# Designing a nanobody against a Sel1 repeat family protein

The target is a Sel1 repeat family protein from Alphaproteobacteria.

Target sequence: MLYGSKSGLDTEESVVYNFNQLERRAKDLIKAGRSADAIKIYLFMADGDQSLDGGYLGERLGICYEAIGDLHAAKYWYGRAVEENPDVRLASAEARVRLGEVSIHDIVDLAGK

Starting nanobody, numbered sequentially rather than by an antibody scheme: QVQLVESGGGSVQAGGSLRLSCAASGRTESITSVAWFRQAPGKERENVAVIGLRKGMLYYAESVKGRFTISRDNAKNTVYLQMNSLKPEDTAVYYCAAKESKRGSFRQERSYDYWGQGTQVTVSS

All structures and binding effects described here are predicted by computation, not measured in a laboratory.

## Candidate 1

The first candidate is p.Gly52Arg + p.Lys55Arg + p.Gly104Ser. In the nanobody's CDR2, Gly52 has no steady contact, while Lys55 rests on target Phe44 and hydrogen-bonds to the backbone of Phe44 and Asp47. In CDR3, the Gly104 backbone bonds to target Ser51.

Predicted affinity is essentially unchanged, so the starting design remains the template, the best design so far. Arg52 bonds to the target backbone at Met45 and Asp47, and Arg55 forms salt bridges with target Glu12 and Asp47. However, Ser104 only grazes the target, and binder Arg103 stops packing against target Glu84. Gains and losses may cancel.

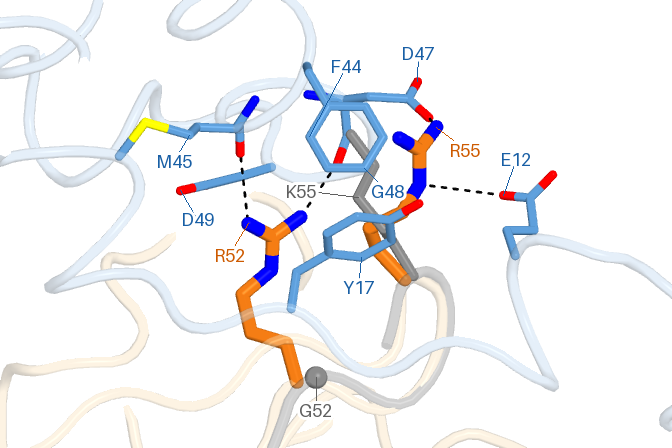
p.Lys55Arg and p.Gly52Arg near target Glu12, Phe44, Met45 and Asp47, with old side chains gray, new ones orange and target residues blue. The close-ups each come from a single predicted structure, whose polar contacts are dashed; the text goes by what most predictions agree on, which may be fewer bonds.

## Candidate 2

p.Gly104His + p.Ser105Gln alters neighboring CDR3 residues. Gly104 bonds through its backbone to target Ser51, and Ser105 touches and hydrogen-bonds to target Asp53.

Predicted affinity decreases sharply, and the template stays. No reliable binding arrangement emerges. This stretch may lie too close to the target loop to fit larger side chains, though either substitution could be responsible.

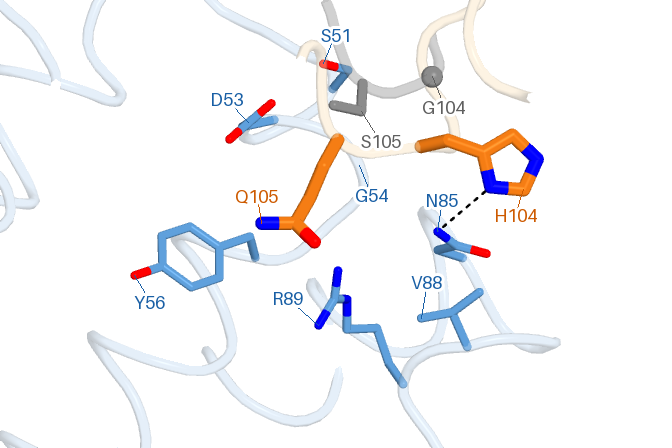
p.Ser105Gln and p.Gly104His beside target Ser51, Asp53 and Gly54.

## Candidate 3

In p.Gly52Arg + p.Arg107Gly, Gly52 has no steady partner, whereas Arg107 of CDR3 lies against target Phe19 and forms a salt bridge with Asp53.

The pair is predicted to weaken binding greatly and is dropped. The complex cannot be modelled with confidence. Since Arg52 is tolerated in candidate 1, losing the Arg107 charge pair is the likelier cause.

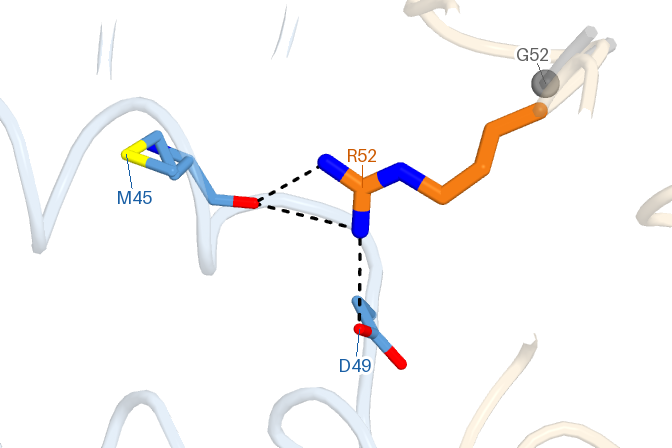
p.Gly52Arg near target Met45 and Asp49.

## Candidate 4

p.Arg54Asn + p.Arg107His replaces a CDR2 arginine that has no steady contact, along with the CDR3 arginine that meets target Phe19 and Asp53.

This is expected to reduce affinity severely, so the template is unchanged. Again, the placement of the nanobody is uncertain. Histidine is shorter than arginine and mostly neutral, making it a plausibly poor partner for aspartate, but Asn54 may contribute too.

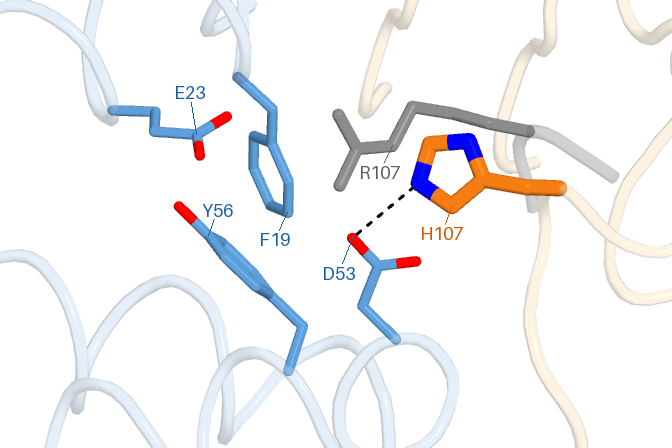
p.Arg107His with target Phe19, Glu23, Asp53 and Tyr56.

## Candidate 5

Next comes p.Gly56Ala + p.Tyr59Arg + p.Arg103Thr. In CDR2, Gly56 shares a backbone hydrogen bond with target Tyr17, and Tyr59 covers target Phe19 and Asn20. Arg103 of CDR3 forms a salt bridge with target Glu84.

Predicted affinity holds about level, and the template stays. The nanobody shifts, with Ala56 keeping the backbone bond and reaching target Val16. Arg59 still touches Phe19 and pairs with target Glu23 and Asp53. Thr103 meets target Gln50 instead of Glu84, and binder Met57 loses touch with target Tyr17 and Leu22. The new salt bridges may simply offset these losses.

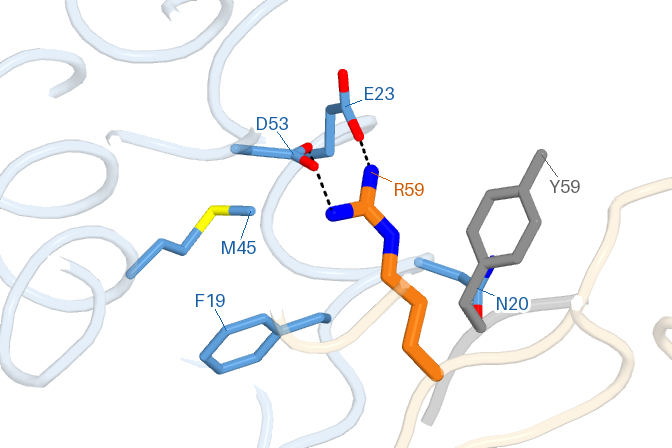
p.Tyr59Arg among target Phe19, Asn20, Glu23 and Asp53.

## Candidate 6

p.Gly26Ile + p.Tyr59Leu changes a CDR1 glycine without steady contacts and the tyrosine lying on target Phe19 and Asn20.

A large decrease in affinity is predicted, and neither substitution is kept. No dependable model of the complex results. Leucine may lack the reach and flat, polar-tipped shape that tyrosine and arginine share. Alternatively, branched Ile26 may distort CDR1.

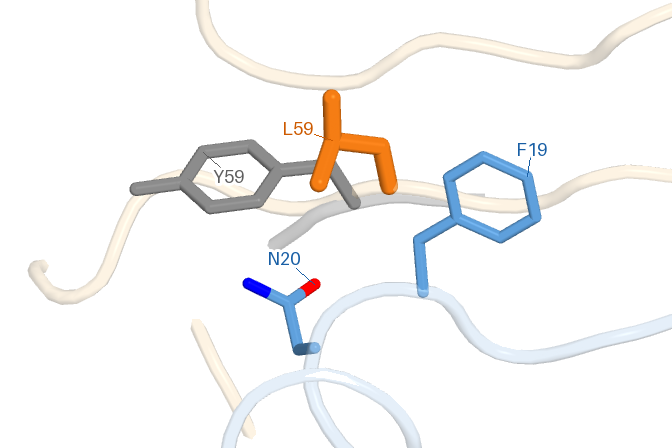
p.Tyr59Leu next to target Phe19 and Asn20.

## Candidate 7

p.Lys55Gly + p.Lys102Gly removes two side chains. Lys55 engages target Phe44 and the Asp47 backbone, while Lys102 of CDR3 touches target Gln50 and bonds backbone to backbone with Ser51.

The change is predicted to weaken binding, leaving the template in place. The nanobody adopts a different orientation in which both glycines barely reach the target. The lysines may help position the loops, and glycine also adds flexibility.

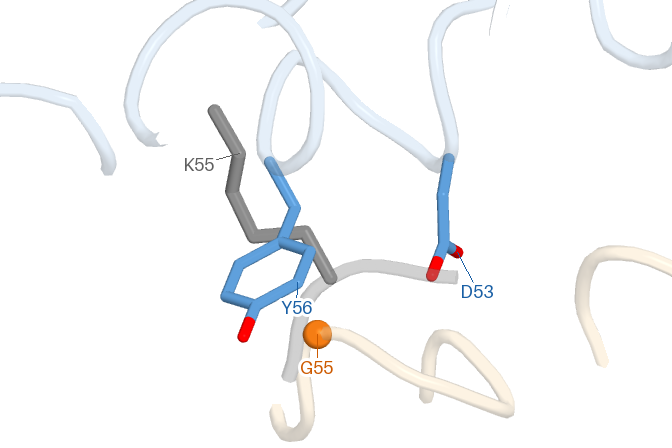
p.Lys55Gly near target Asp53 and Tyr56, with the old binder overlaid on the new pose.

## Candidate 8

p.Gly104Trp + p.Phe106Glu affects CDR3, where Gly104 bonds to target Ser51 and Phe106 sits against target Phe19 and Asp53.

Predicted affinity decreases steeply, and the candidate is set aside. Its position on the target is unresolved. Tryptophan may crowd the target loop, while glutamate would remove an aromatic contact and put negative charge beside Asp53. Either could suffice.

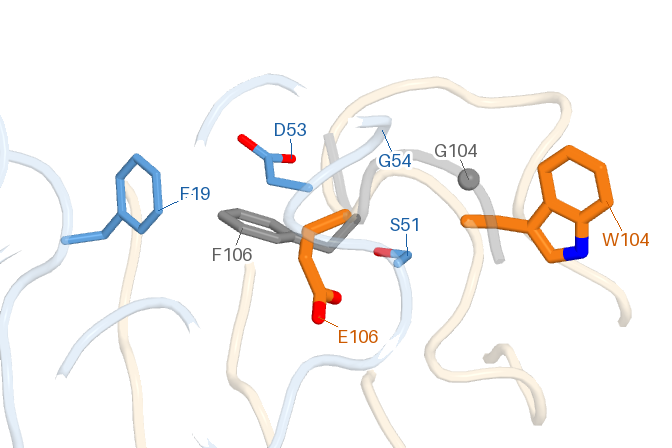
p.Gly104Trp and p.Phe106Glu, overlaid on the earlier pose, with target Phe19, Ser51, Asp53 and Gly54.

## Candidate 9

p.Gly56Asn + p.Met57Ile + p.Leu58Val rewrites a stretch of CDR2. The Gly56 backbone pairs with target Tyr17, and that of Leu58 with Tyr17 and Phe19. Leu58 also touches target Val16, while Met57 contacts target Tyr17, Phe19, Leu22 and Met45.

Together these are expected to enhance affinity, and the candidate becomes the template. The backbone pairing survives a shift in position, and Ile57 nestles among target Phe19, Leu22, Phe44 and Met45. Binder Lys55 trades its backbone bonds for a salt bridge with target Asp47, and binder Lys99 and Gly104 gain bonds to target Ser51 and Gly54, respectively. Binder Tyr60 loses its bond to target Asn20.

Isoleucine and valine favor extended backbones, so they may steady the strand-like pairing while Ile57 fills the hydrophobic patch. No single substitution can take the credit.

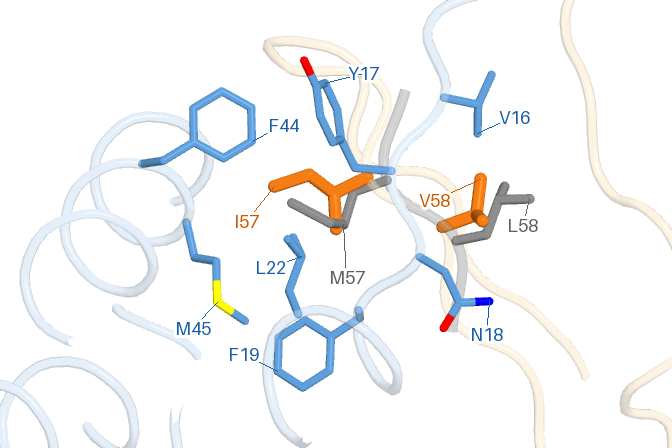
p.Met57Ile and p.Leu58Val against target Val16, Tyr17, Phe19, Leu22, Phe44 and Met45.

## Candidate 10

p.Lys102Gly + p.Asp113Ala changes two CDR3 residues. Lys102 now only brushes target Ser51, and Asp113 has no steady contact.

The pair is expected to reduce affinity and is not retained. Gly102 gains a backbone bond to Ser51, and Ala113 stays clear of the target. Contacts do not explain the result; CDR3 may become less well organized.

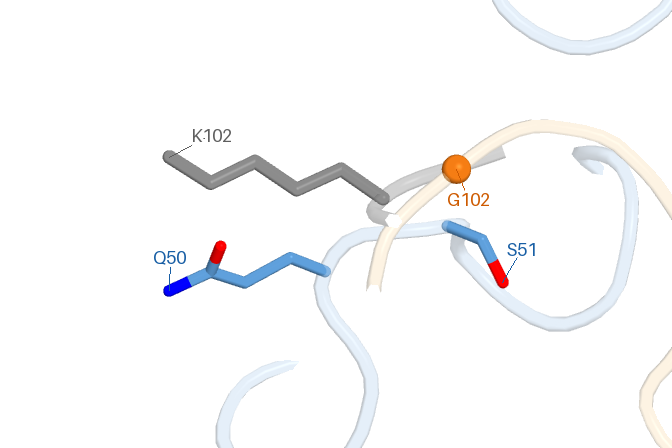
p.Lys102Gly beside target Gln50 and Ser51.

## Candidate 11

p.Leu53Phe + p.Arg54Lys lies in CDR2. Leu53 has no steady partner. In the current template, Arg54 rests on target Asp47 and Gly48, making both a salt bridge and a backbone hydrogen bond with Asp47.

Predicted affinity increases, making this the new template. The nanobody moves somewhat, but Lys54 repeats the arginine's interactions and Phe53 makes no steady contact. The gain has no evident source at the interface and might reflect loop shape.

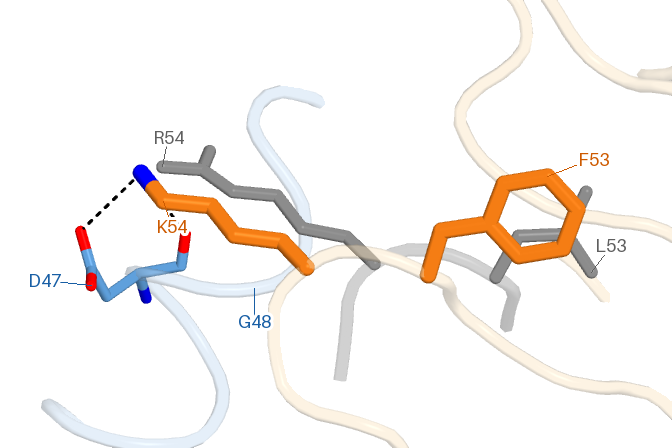
p.Arg54Lys and p.Leu53Phe near target Asp47 and Gly48.

## Candidate 12

p.Ser30Gly + p.Gln108Glu changes one residue in CDR1 and one in CDR3, neither steadily touching the target.

This candidate is predicted to strengthen binding, and both substitutions are carried forward. The new residues also lack steady contacts, so any effect is presumably indirect, perhaps through loop conformation.

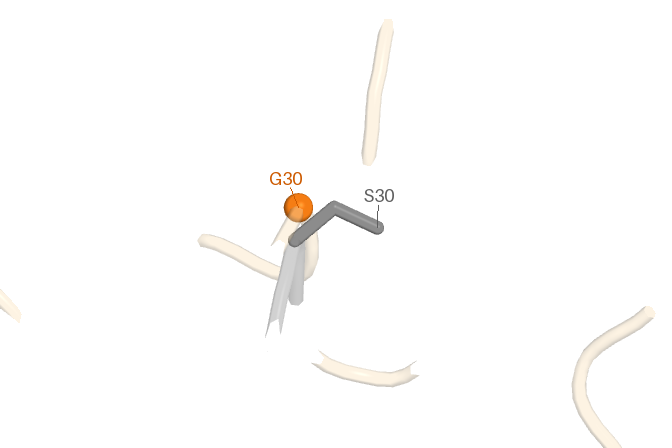
p.Ser30Gly, with no target residue close enough to draw.

## Candidate 13

p.Arg103Phe + p.Ser105Gln + p.Arg110Phe returns to CDR3. Arg103 now bonds to the backbone of target Glu83, Ser105 bonds to target Asp53, and Arg110 skims target Asn85.

Predicted affinity decreases greatly, so the template stands. Neither phenylalanine finds a firm contact, and Gln105 touches Asp53 without the hydrogen bond. Binder Asn56 also loses a bond the template makes to the target Val15 backbone. As in candidate 2, glutamine may be too long, and removing two positive charges near an acidic surface may add to the cost.

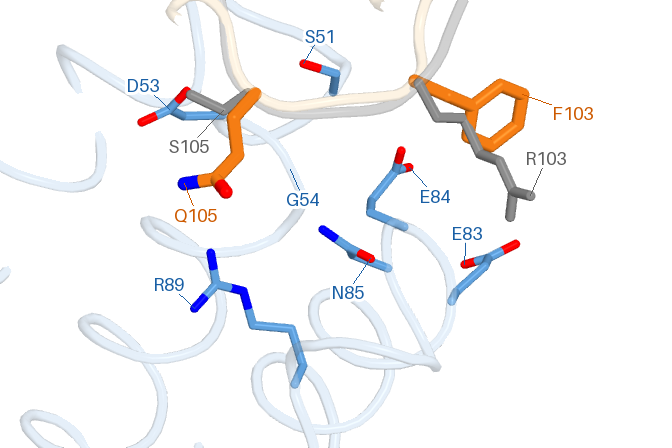
p.Ser105Gln and p.Arg103Phe near target Ser51, Asp53, Glu83 and Glu84.

## Candidate 14

p.Lys55Gly + p.Lys102Gly recurs on the current template. Here Lys55 lies against target Phe44, Asp47 and Gly48 and forms a salt bridge with Asp47, while Lys102 scarcely touches target Ser51.

The pair is expected to reduce affinity drastically and is discarded. The nanobody shifts, and both glycines make only glancing contact. Binder Lys54 stops packing against Asp47, and binder Asn56 loses its contacts with target Val15 and Val16. Lys55 may brace this part of CDR2, although its effect is not isolated.

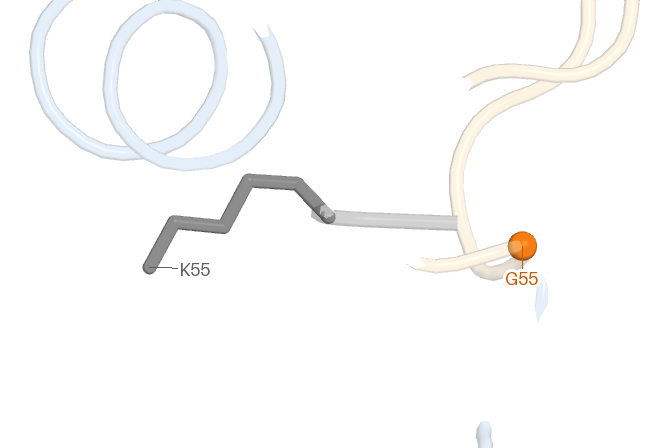
p.Lys55Gly, with the old binder overlaid on the new pose and no target residue close enough to draw.

## Candidate 15

p.Lys55Ile + p.Ile57Thr replaces the lysine paired with target Asp47 and the isoleucine seated among target Phe19, Leu22, Phe44 and Met45.

Binding is predicted to weaken greatly, and the template stays. Ile55 still touches target Phe44 and Gly48, but both salt bridges to Asp47, from binder positions 54 and 55, disappear. Smaller, polar Thr57 leaves the hydrophobic patch and merely grazes target Tyr17. New contacts with target Asn18 and Asn20 apparently cannot compensate.

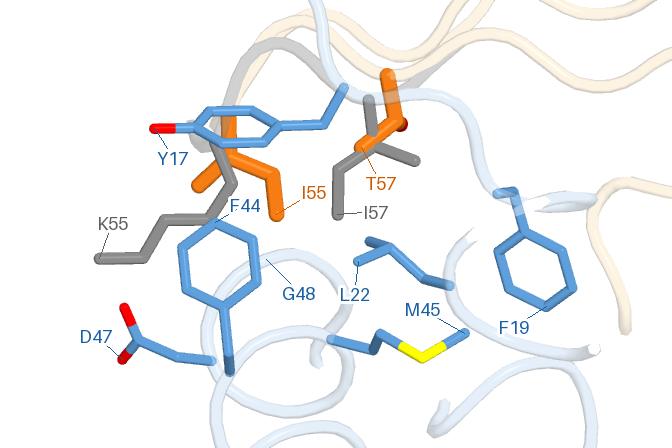
p.Lys55Ile and p.Ile57Thr with target Phe19, Leu22, Phe44, Met45 and Asp47.

## Candidate 16

In p.Lys54Arg + p.Asn56Val + p.Arg107Asp, Lys54 pairs with target Asp47 and Arg107 with target Asp53. Asn56 touches target Val16 and bonds to the backbone of Val15 and Tyr17.

Predicted affinity decreases sharply, and the candidate is not adopted. No trustworthy complex is obtained. Arg54 is accommodated in earlier templates, so suspicion falls on Asp107, which would repel Asp53, and Val56, whose side chain cannot hydrogen-bond.

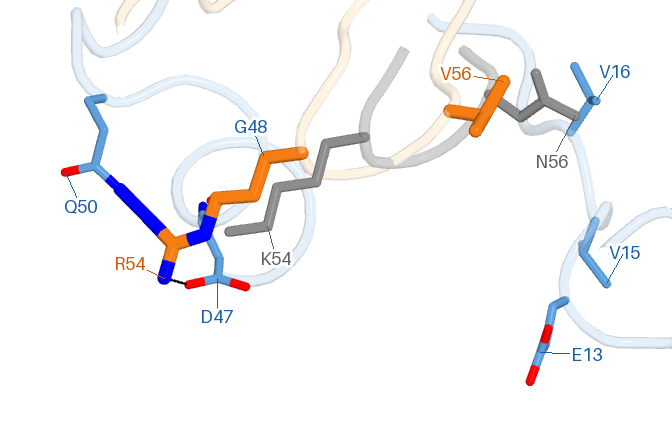
p.Asn56Val and p.Lys54Arg near target Val15, Val16, Asp47 and Gly48.

## What the predictions favor

The best design is candidate 12, which also carries the substitutions of candidates 9 and 11. Its interface is modelled with confidence, and its predicted affinity is far higher than the starting nanobody's.

Final sequence: QVQLVESGGGSVQAGGSLRLSCAASGRTEGITSVAWFRQAPGKERENVAVIGFKKNIVYYAESVKGRFTISRDNAKNTVYLQMNSLKPEDTAVYYCAAKESKRGSFREERSYDYWGQGTQVTVSS

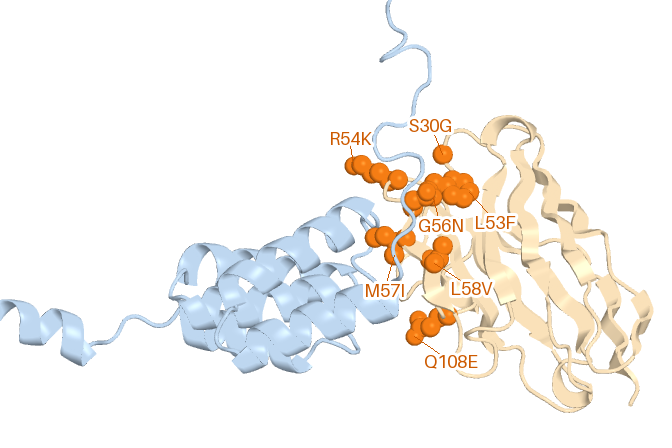
The final complex, with the target pale blue, the binder pale orange and side chains that differ from the start shown as orange spheres.

The predictions favor a CDR2 whose residues 56 and 58 pair backbone to backbone with target Tyr17 and Phe19. Between them, binder position 57 suits a hydrophobic side chain such as isoleucine, facing target Phe19, Leu22, Phe44 and Met45. Binder Tyr59 and Phe106 add aromatic packing around Phe19.

Two target aspartates call for positive partners: binder positions 54 and 55 for Asp47, and Arg107 for Asp53. Small residues, Gly104 and Ser105, let CDR3 hydrogen-bond to the target loop from Ser51 to Gly54.

Because substitutions always come in groups, the cautions are inferences. The predictions favor keeping Arg107 and Lys102, and avoiding bulk at binder positions 104 and 105, negative charge near target Asp53, an uncharged residue at binder position 55 and a small polar one at 57.